Biochemist: The target is a thiol-disulfide isomerase/thioredoxin from Sphingobacterium.

Target sequence: MKTFTLIIITFLLIPTKRVSAQAPTQIPYFSLQEVFTGKSFKTSDLPKEGLIIFNYYDTGCSHCQKMGAGIAEQIQSFKNIKFYFVAMNDVEYVEGFINMFAKKLRPHPNVSFILDKNGQFISLFKPTQTPSLYIYDAKTHKLLKHLDGVDDVKVLQVALQQLIK

Starting minibinder: PPPPRFETPEEQEEYERRLLRELDRMLRQLEEIRPFVSGPTPEEVEGLIILANIYRENPQQATALPQLRRVVKRVLREGEEERRRRRR

Folding the sequences together gives this model.
């Protein structure tokens, strides 16, 4: 009498610990602070017309420095667009970044610098690279384009031309 | 503050190896306490994991590292307190 030993081979699926790469299709609720003033900055404070661009960056990131410099050089050409530069870096780092790479961005009425003190922006927008640019319609809050890891302002300009048409 | 300056390439490589080990430890600790972190706000642990991974890929450019360390320390403390509570 042959005993059949049933060997159950369980394939252990190693979970892929992937951070979601999907940008939110609608601007989520957030509660952050302006880096220079400490003033509350919430989703309800966003402009109601034109385009909103969130630029998630790090002041020491060379690609971020290149994109910041490119935006600064071209800032007068961006019509009806509000830029929010968002980082975990404190005020002295952000001042250094502006002074070295992007002086034209402070002061500028269409540019604000936002502190992501506790990583709320990161958890909501889920960037995988820096800089990460999120282009939204200010009226509908719908995501129009996500440029993740793009450091060339020309690429941003082309994307905007296609959206504004 | 700016990243540390090093006199030799060997010193730079050692700093980066130490930083990468720190980031890997943070990631393991964050994953271990993830089930125990609670609150009324969005999941801070997910955001910290994302940032730690960004810095792991670009350790030379991690200038918000002091801020990351501060928030990770707080979150790990809160998660460990909850873990201890559930074992009792």
């Amino acid at each position: 009498m042959k005993t059949f030993t049933l060997i159950i081979i369980t394939f252990l699926l190693i979970p892929t610990k992937r951070v979601s790469a999907q940008a939110p299709t609608q601007i989520p609720y957030f509660s952050l602070q302006e880096v220079f003033t400490g003033k509350s900055f919430k989703t309800s404070d966003l402009p109601k017309e034109g385009l909103i661009i969130f630029n998630y960056y790090d002041t020491g990131c060379s690609h971020c420095q290149k994109m910041g410099a490119g935006i600064a050089e071209q800032i007068q050409s961006f019509k009806n667009i509000k830029f929010y530069f968002v980082a975990m870096n404190d005020v002295e780092y952000v001042e250094g970044f502006i002074n070295m790479f992007a002086k034209k961005l402070r002061p500028h009425p269409n540019v604000s610098f936002i502190l992501d003190k506790n990583g709320q922006f990161i958890s909501l927008f889920k960037p995988t690279q820096t800089p990460s640019l999120y282009i939204y319609d200010a009226k509908t809050h719908k995501l129009l384009k996500h440029l993740d890891g793009v450091d060339d302002v020309k690429v941003l300009q082309v994307a905007l031309q296609q959206l504004i048409k | 503050p700016p990243p540390p300056r090093f006199e030799t390439p060997e010193e730079q490589e050692e700093y980066e190896r130490r930083l990468l080990r720190e980031l890997d430890r943070m990631l393991r600790q964050l994953e271990e306490i993830r089930p125990f972190v609670s609150g009324p706000t969005p999941e801070e642990v997910e955001g910290l994991i994302i940032l730690a991974n960004i810095y792991r890929e670009n350790p030379q450019q991690a200038t918000a590292l002091p801020q990351l360390r501060r928030v990770v320390k707080r979150v790990l403390r809160e998660g460990e307190e909850e873990r201890r509570r559930r074992r009792r």

All structures and binding effects discussed here are computed predictions, not experimental measurements.

What happens with the binder mutations E31W/Q67Y?

Structural biologist: Glu31, in helix 1, has no lasting target contact, while Gln67, in helix 3, packs against and hydrogen-bonds to the target's Asp90. The pair is expected to hurt, and no reliable binding pose emerges. Tyrosine may be too bulky to replace that polar contact, but the tryptophan could also be responsible.

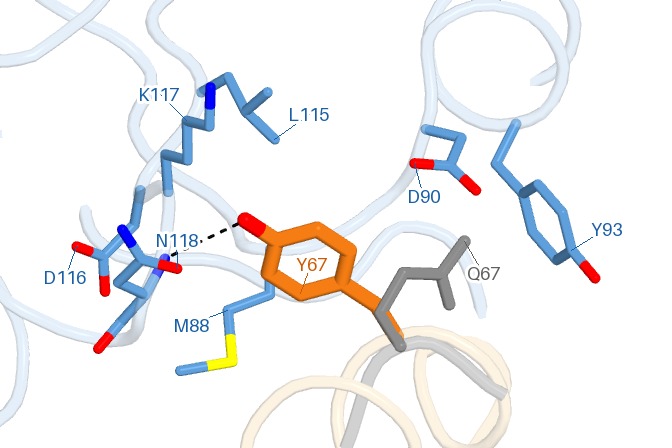
Q67Y near the target's Met88, Asp90 and Asn118, with the old side chain in gray, the new one in orange and target residues in blue. Only one of the repeated predictions is pictured each time, with dashes for its possible hydrogen bonds; some don't hold up in repeat predictions, and the text doesn't count them.

Biochemist: What about V71A?

Structural biologist: Val71, in helix 3, rests against the target's Asn118. Trimming it is expected to make little difference. Alanine loses that contact, but the binder's Glu44 now packs against Asn118, perhaps compensating. The starting design remains the baseline.

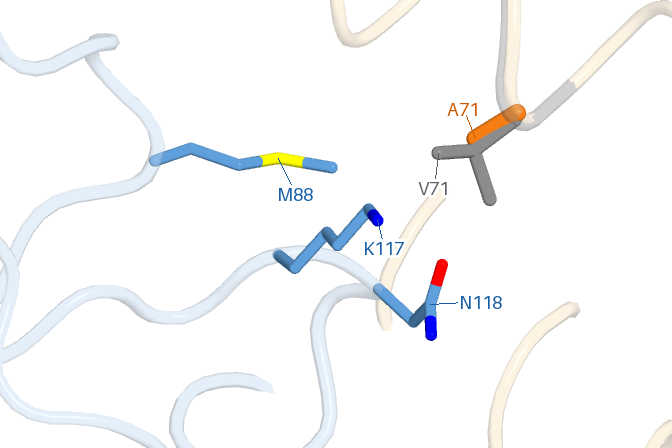
V71A beside the target's Met88, Lys117 and Asn118.

Biochemist: And E46R/I50F, both in helix 2?

Structural biologist: Glu46 grazes the target's Ser20 and Lys126, and Ile50 packs against its Val19, Ile122 and Lys126. This variant is expected to hurt binding, and its placement becomes uncertain. Arginine could repel Lys126, or the phenyl ring could crowd a spot that fits isoleucine; their effects can't be separated.

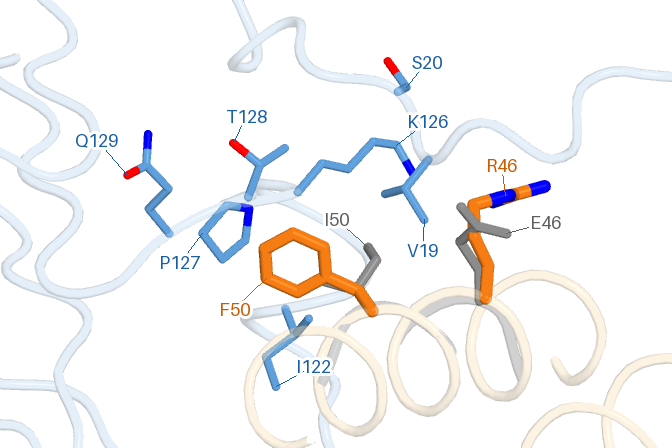
E46R/I50F laid onto the earlier design's pose, near the target's Val19, Ser20, Ile122 and Lys126.

Biochemist: How does Q61R/R74K fare?

Structural biologist: Gln61, in a binder loop, lies against the target's Gly60 and Cys61 and hydrogen-bonds to Ser62, including its backbone. Arg74, in helix 3, only brushes the target's Asn118. Together the mutations are expected to hurt, with no dependable pose. Glutamine's amide both donates and accepts hydrogen bonds, whereas arginine's side chain only donates, which may contribute.

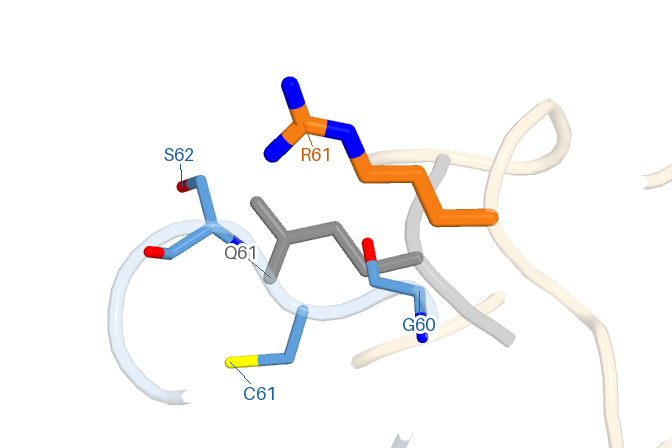
Q61R beside the target's Gly60, Cys61 and Ser62.

Biochemist: What does Y55T/A62K do?

Structural biologist: Tyr55, in helix 2, hydrogen-bonds to the target's Asp58, which the loop residue Ala62 just skims. We expect this pair to hurt. The binder has no convincing placement afterward. Threonine is probably too short to put its hydroxyl where tyrosine's sits, though the long lysine might also disturb the loop.

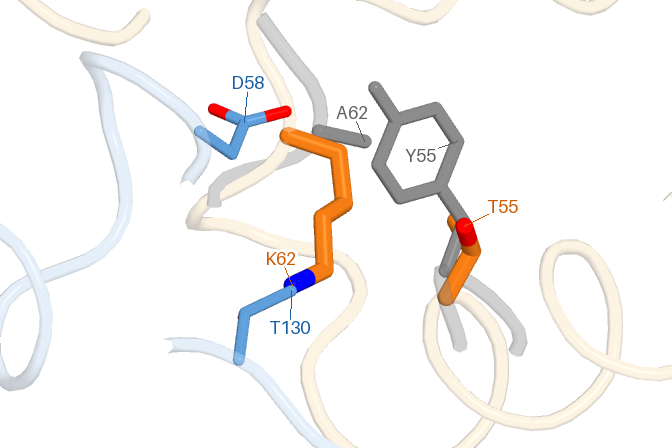
Y55T/A62K with the target's Asp58 and Thr130.

Biochemist: And P1M, at the binder's N-terminus?

Structural biologist: Pro1 packs against the target's Tyr93 and hydrogen-bonds to it through the backbone. The expected effect is negligible. Methionine preserves both interactions, plausibly because any residue supplies a backbone and this side chain is also nonpolar.

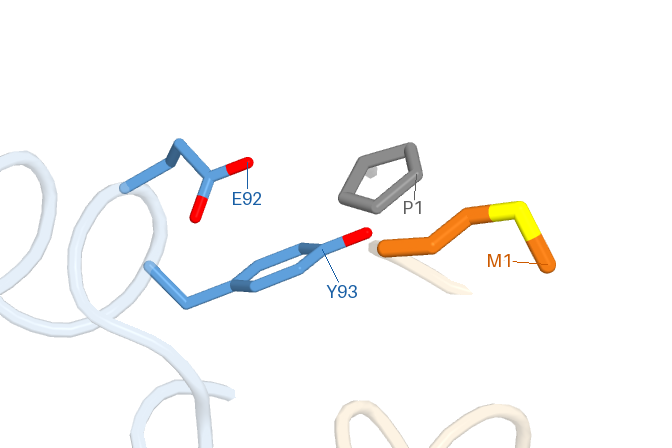
P1M next to the target's Glu92 and Tyr93.

Biochemist: What about P3R/E43D?

Structural biologist: Pro3, in the N-terminal loop, makes no steady target contact, and Glu43, in helix 2, sits at the fringe of the target's Ser123. These mutations are expected to help, so the variant becomes the baseline. Arg3 grazes the target's Gly60, Asp43 still only skims Ser123, and the binder's Glu46 now packs against the target's Lys126. Such light contacts don't clearly explain the gain, and neither mutation can be credited alone.

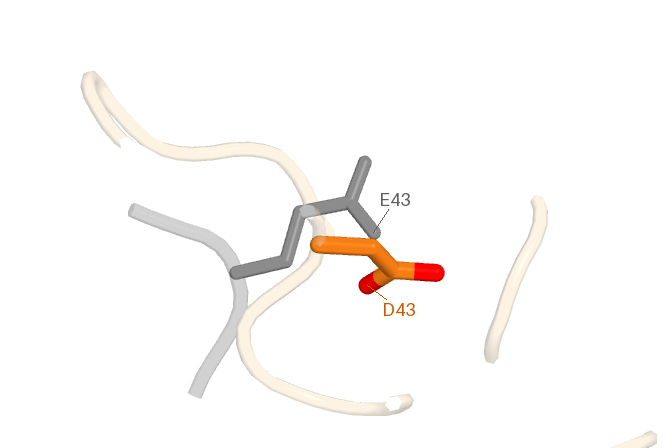
E43D, with no target residue close enough to be drawn.

Biochemist: On that baseline, what does A64S do?

Structural biologist: Ala64, in the loop before helix 3, nestles against the target's Met88 and Asn89. Serine is expected to hurt badly. It hydrogen-bonds to the target's Asp58, but the original packing goes, as does the binder's Gln67 contact with Met88. The binder's Arg70 trades a hydrogen bond to the target's Lys117 backbone for a salt bridge with Asp90. This spot seems to need a small nonpolar group, and the new polar contacts apparently don't compensate.

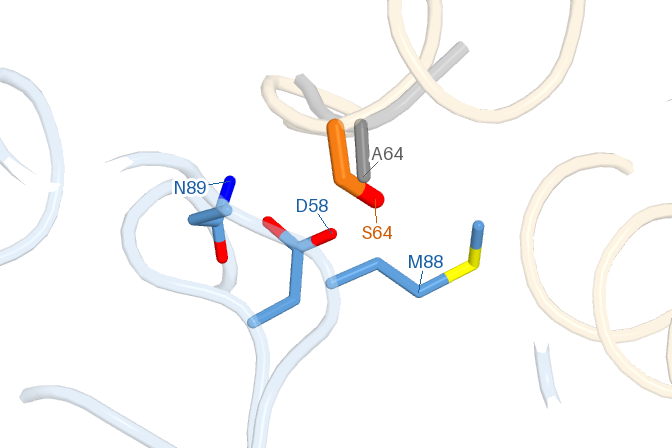
A64S among the target's Asp58, Met88 and Asn89.

Biochemist: And L48V?

Structural biologist: Leu48, in helix 2, has no persistent contact with the target. Valine is expected to help, and it joins the baseline. It makes no steady contact either, but other binder residues adjust: Tyr55 packs against the target's Asp58, Gln67 switches its hydrogen bond from Asp90 to the Lys117 backbone, and Arg70 leaves that backbone for a salt bridge with Asp90. The benefit is presumably indirect, perhaps from the helices settling differently around a smaller side chain.

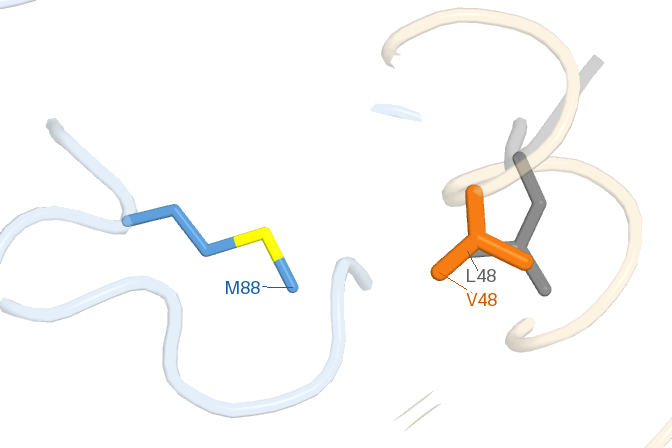
L48V with the target's Met88.

Biochemist: What happens with Q61K?

Structural biologist: Gln61 lies along the target's Gly60, Cys61 and Ser62, hydrogen-bonding to Ser62. Lysine is expected to hurt. It merely brushes the target's Asp58 and Cys61, and the Ser62 bonds disappear. Taken with the earlier arginine variant, this suggests that a neutral amide suits this stretch better than a long, positively charged side chain.

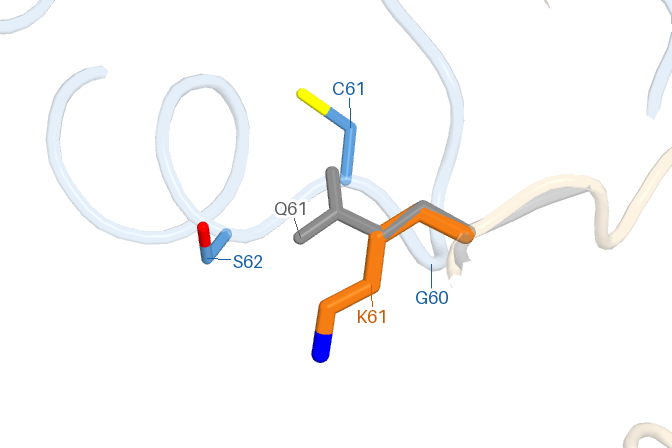
Q61K beside the target's Gly60, Cys61 and Ser62.

Biochemist: How about P1L?

Structural biologist: In the current baseline, Pro1 has no steady hold on the target. Binding is expected to stay about the same. Leucine does pack against the target's Tyr93, but as with methionine there is no clear gain, perhaps because a mobile chain end makes a poor anchor.

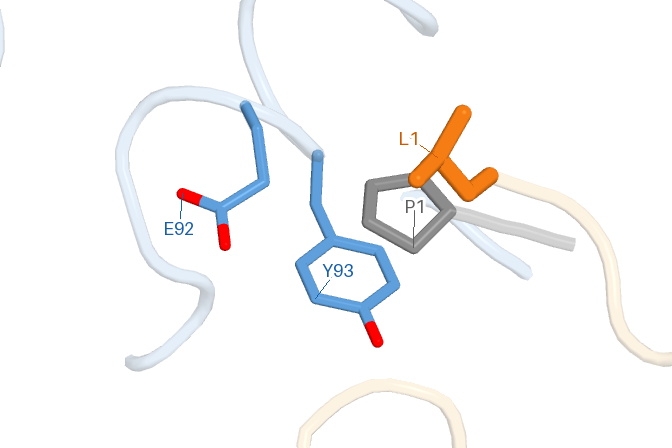
P1L next to the target's Glu92 and Tyr93.

Biochemist: And N53A/R74M?

Structural biologist: Asn53, in helix 2, lightly touches the target's Lys17, and Arg74 now hydrogen-bonds to its Asn118. The pair is expected neither to help nor to hurt appreciably. Both new side chains lack steady target contacts, while the binder's Gln67 regains its hydrogen bond to Asp90 and Arg70 its bond to the Lys117 backbone. That rearrangement may offset the losses. The baseline stays.

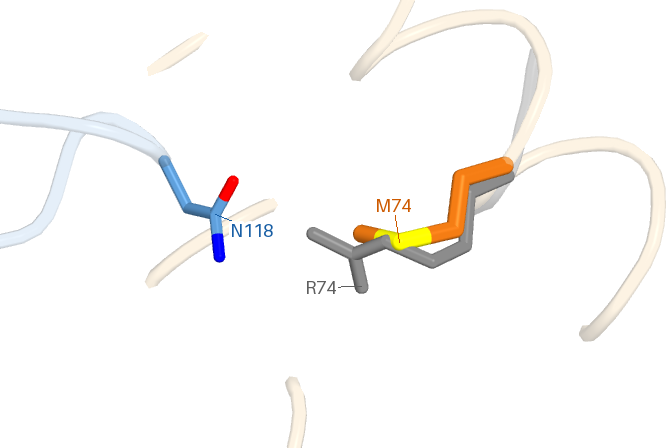
R74M near the target's Asn118.

Biochemist: What about G47R/R56V, in helix 2?

Structural biologist: Gly47 just meets the target's Gly119, Ile122 and Ser123, whereas Arg56 has no regular partner there. This combination is expected to hurt severely, leaving no trustworthy pose. Glycine probably lets the helix approach where an arginine cannot fit, although valine, which tends to destabilize helices, may share the blame.

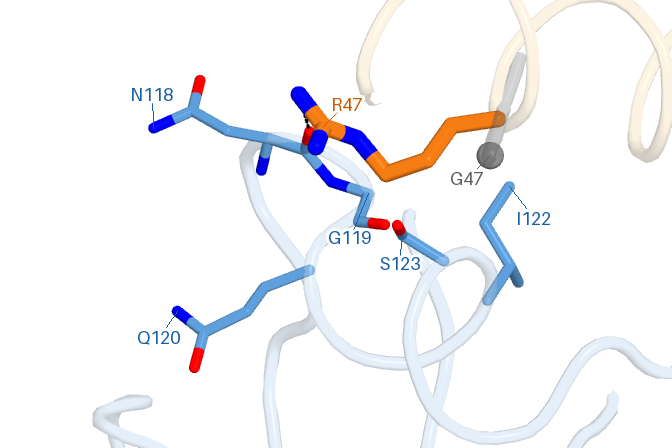
G47R facing the target's Gly119, Ile122 and Ser123.

Biochemist: What does L27S do?

Structural biologist: Leu27, in helix 1, makes no lasting contact with the target. We expect essentially no change in binding. Serine makes none either, which fits a position outside the interface, though the binder's Tyr55 stops packing against the target's Asp58.

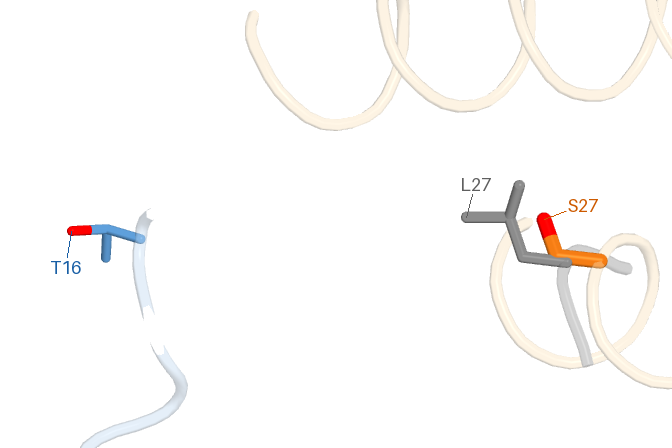
L27S with the target's Thr16.

Biochemist: And E46Q?

Structural biologist: Here Glu46 packs against the target's Ser123 and forms a salt bridge with Lys126. Removing its charge is expected to be roughly neutral. Glutamine loses the bridge and only grazes Ser123. Exposed salt bridges often contribute little because water competes for both partners, and that may apply here.

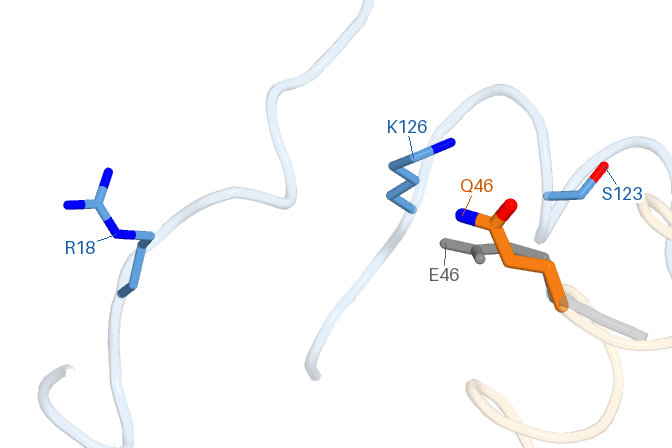
E46Q near the target's Arg18, Ser123 and Lys126.

Biochemist: How does E44R fare?

Structural biologist: Glu44, in helix 2, leans on the target's Asn118. The charge reversal is expected to hurt. Arginine keeps the packing and adds hydrogen bonds to Asn118, including between their backbones, but the whole binder shifts. Its Gln61 loses contacts with the target's Cys61 and Ser62, and its Thr63 loses the hydrogen bond to Asp58. The local gain seems to come at the expense of the loop's grip.

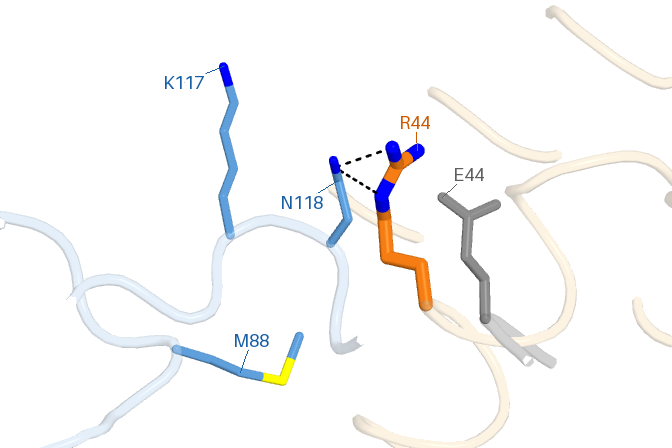
E44R near the target's Met88, Lys117 and Asn118.

Biochemist: What about E46N?

Structural biologist: This again replaces the glutamate that contacts the target's Ser123 and Lys126, now with a shorter amide. Little change is expected. Asparagine only skims Ser123 and makes no salt bridge, so like glutamine it suggests that the charge is dispensable.

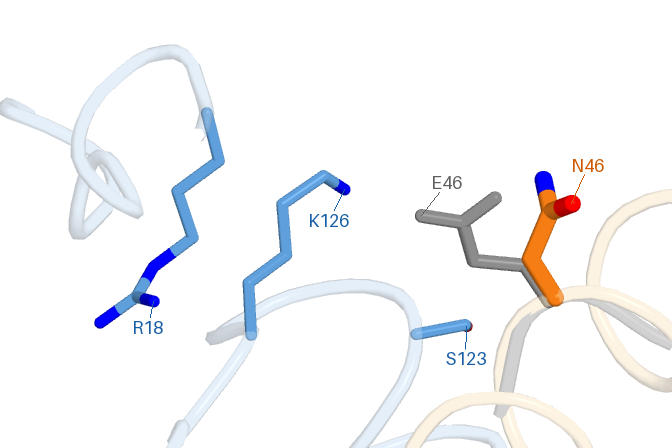
E46N near the target's Arg18, Ser123 and Lys126.

Biochemist: And T63S?

Structural biologist: The loop residue Thr63 hydrogen-bonds to the target's Asp58, Thr59, Asn89 and Gly60 backbone, and packs against Gly60 and Tyr93. Serine is expected to help, making this the new baseline. It keeps all those hydrogen bonds while shedding the packing, and the binder's Gln67 returns from the Lys117 backbone to Asp90. The hydroxyl appears to be what matters, and losing the methyl group may let it sit more comfortably.

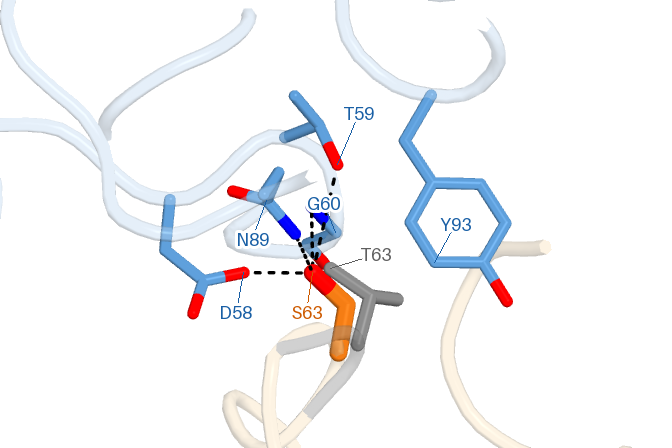
T63S among the target's Asp58, Thr59, Gly60, Asn89 and Tyr93.

Biochemist: Which design comes out best overall?

Structural biologist: The one carrying P3R/E43D/L48V/T63S. It is predicted to bind far better than the starting design, with a confidently modelled interface.

Final minibinder: PPRPRFETPEEQEEYERRLLRELDRMLRQLEEIRPFVSGPTPDEVEGVIILANIYRENPQQASALPQLRRVVKRVLREGEEERRRRRR

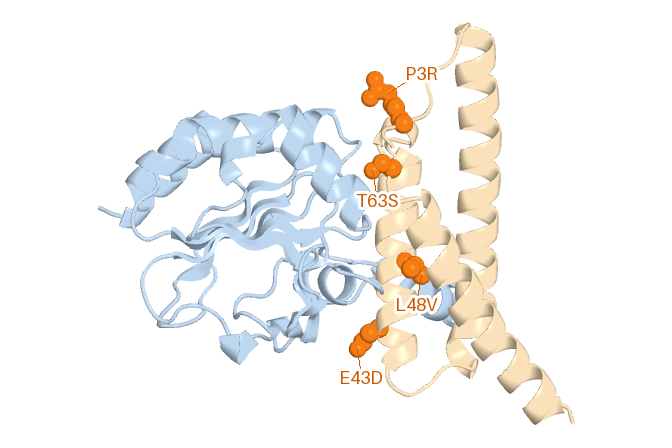
The whole final complex, with the target in pale blue, the binder in pale orange and the side chains that differ from the start as orange spheres.

Biochemist: So what does this target want from a binder?

Structural biologist: The predictions favor a closely fitted loop. Binder position 63 wants a small hydroxyl side chain, serine over threonine, for the target's Asp58, Thr59, Gly60 and Asn89. Position 64 wants nonpolar alanine against the target's Met88 and Asn89, and position 61 prefers glutamine to lysine beside its Cys61.

Along helix 2, the binder's aliphatic Ile50, Leu51 and Ile54 cover a target surface formed by Met88, Ile122 and Lys126 through Thr128, while Tyr55 reaches Asp58. From helix 3, Gln67 offers an amide to the target's Asp90. Substitutions at 50, 55 and 67 come only in pairs, so the case for keeping those residues is less direct, as it is for Gly47; positions 51 and 54 are untested. Valine is favored over leucine at 48, while positions 1, 27, 46 and 71 tolerate the single substitutions tried.

The predictions argue against serine at 64, positive charge at 61, arginine at 44 and probably bulk at 47. Above all, they favor preserving the loop's fit over adding hydrogen bonds that disturb it.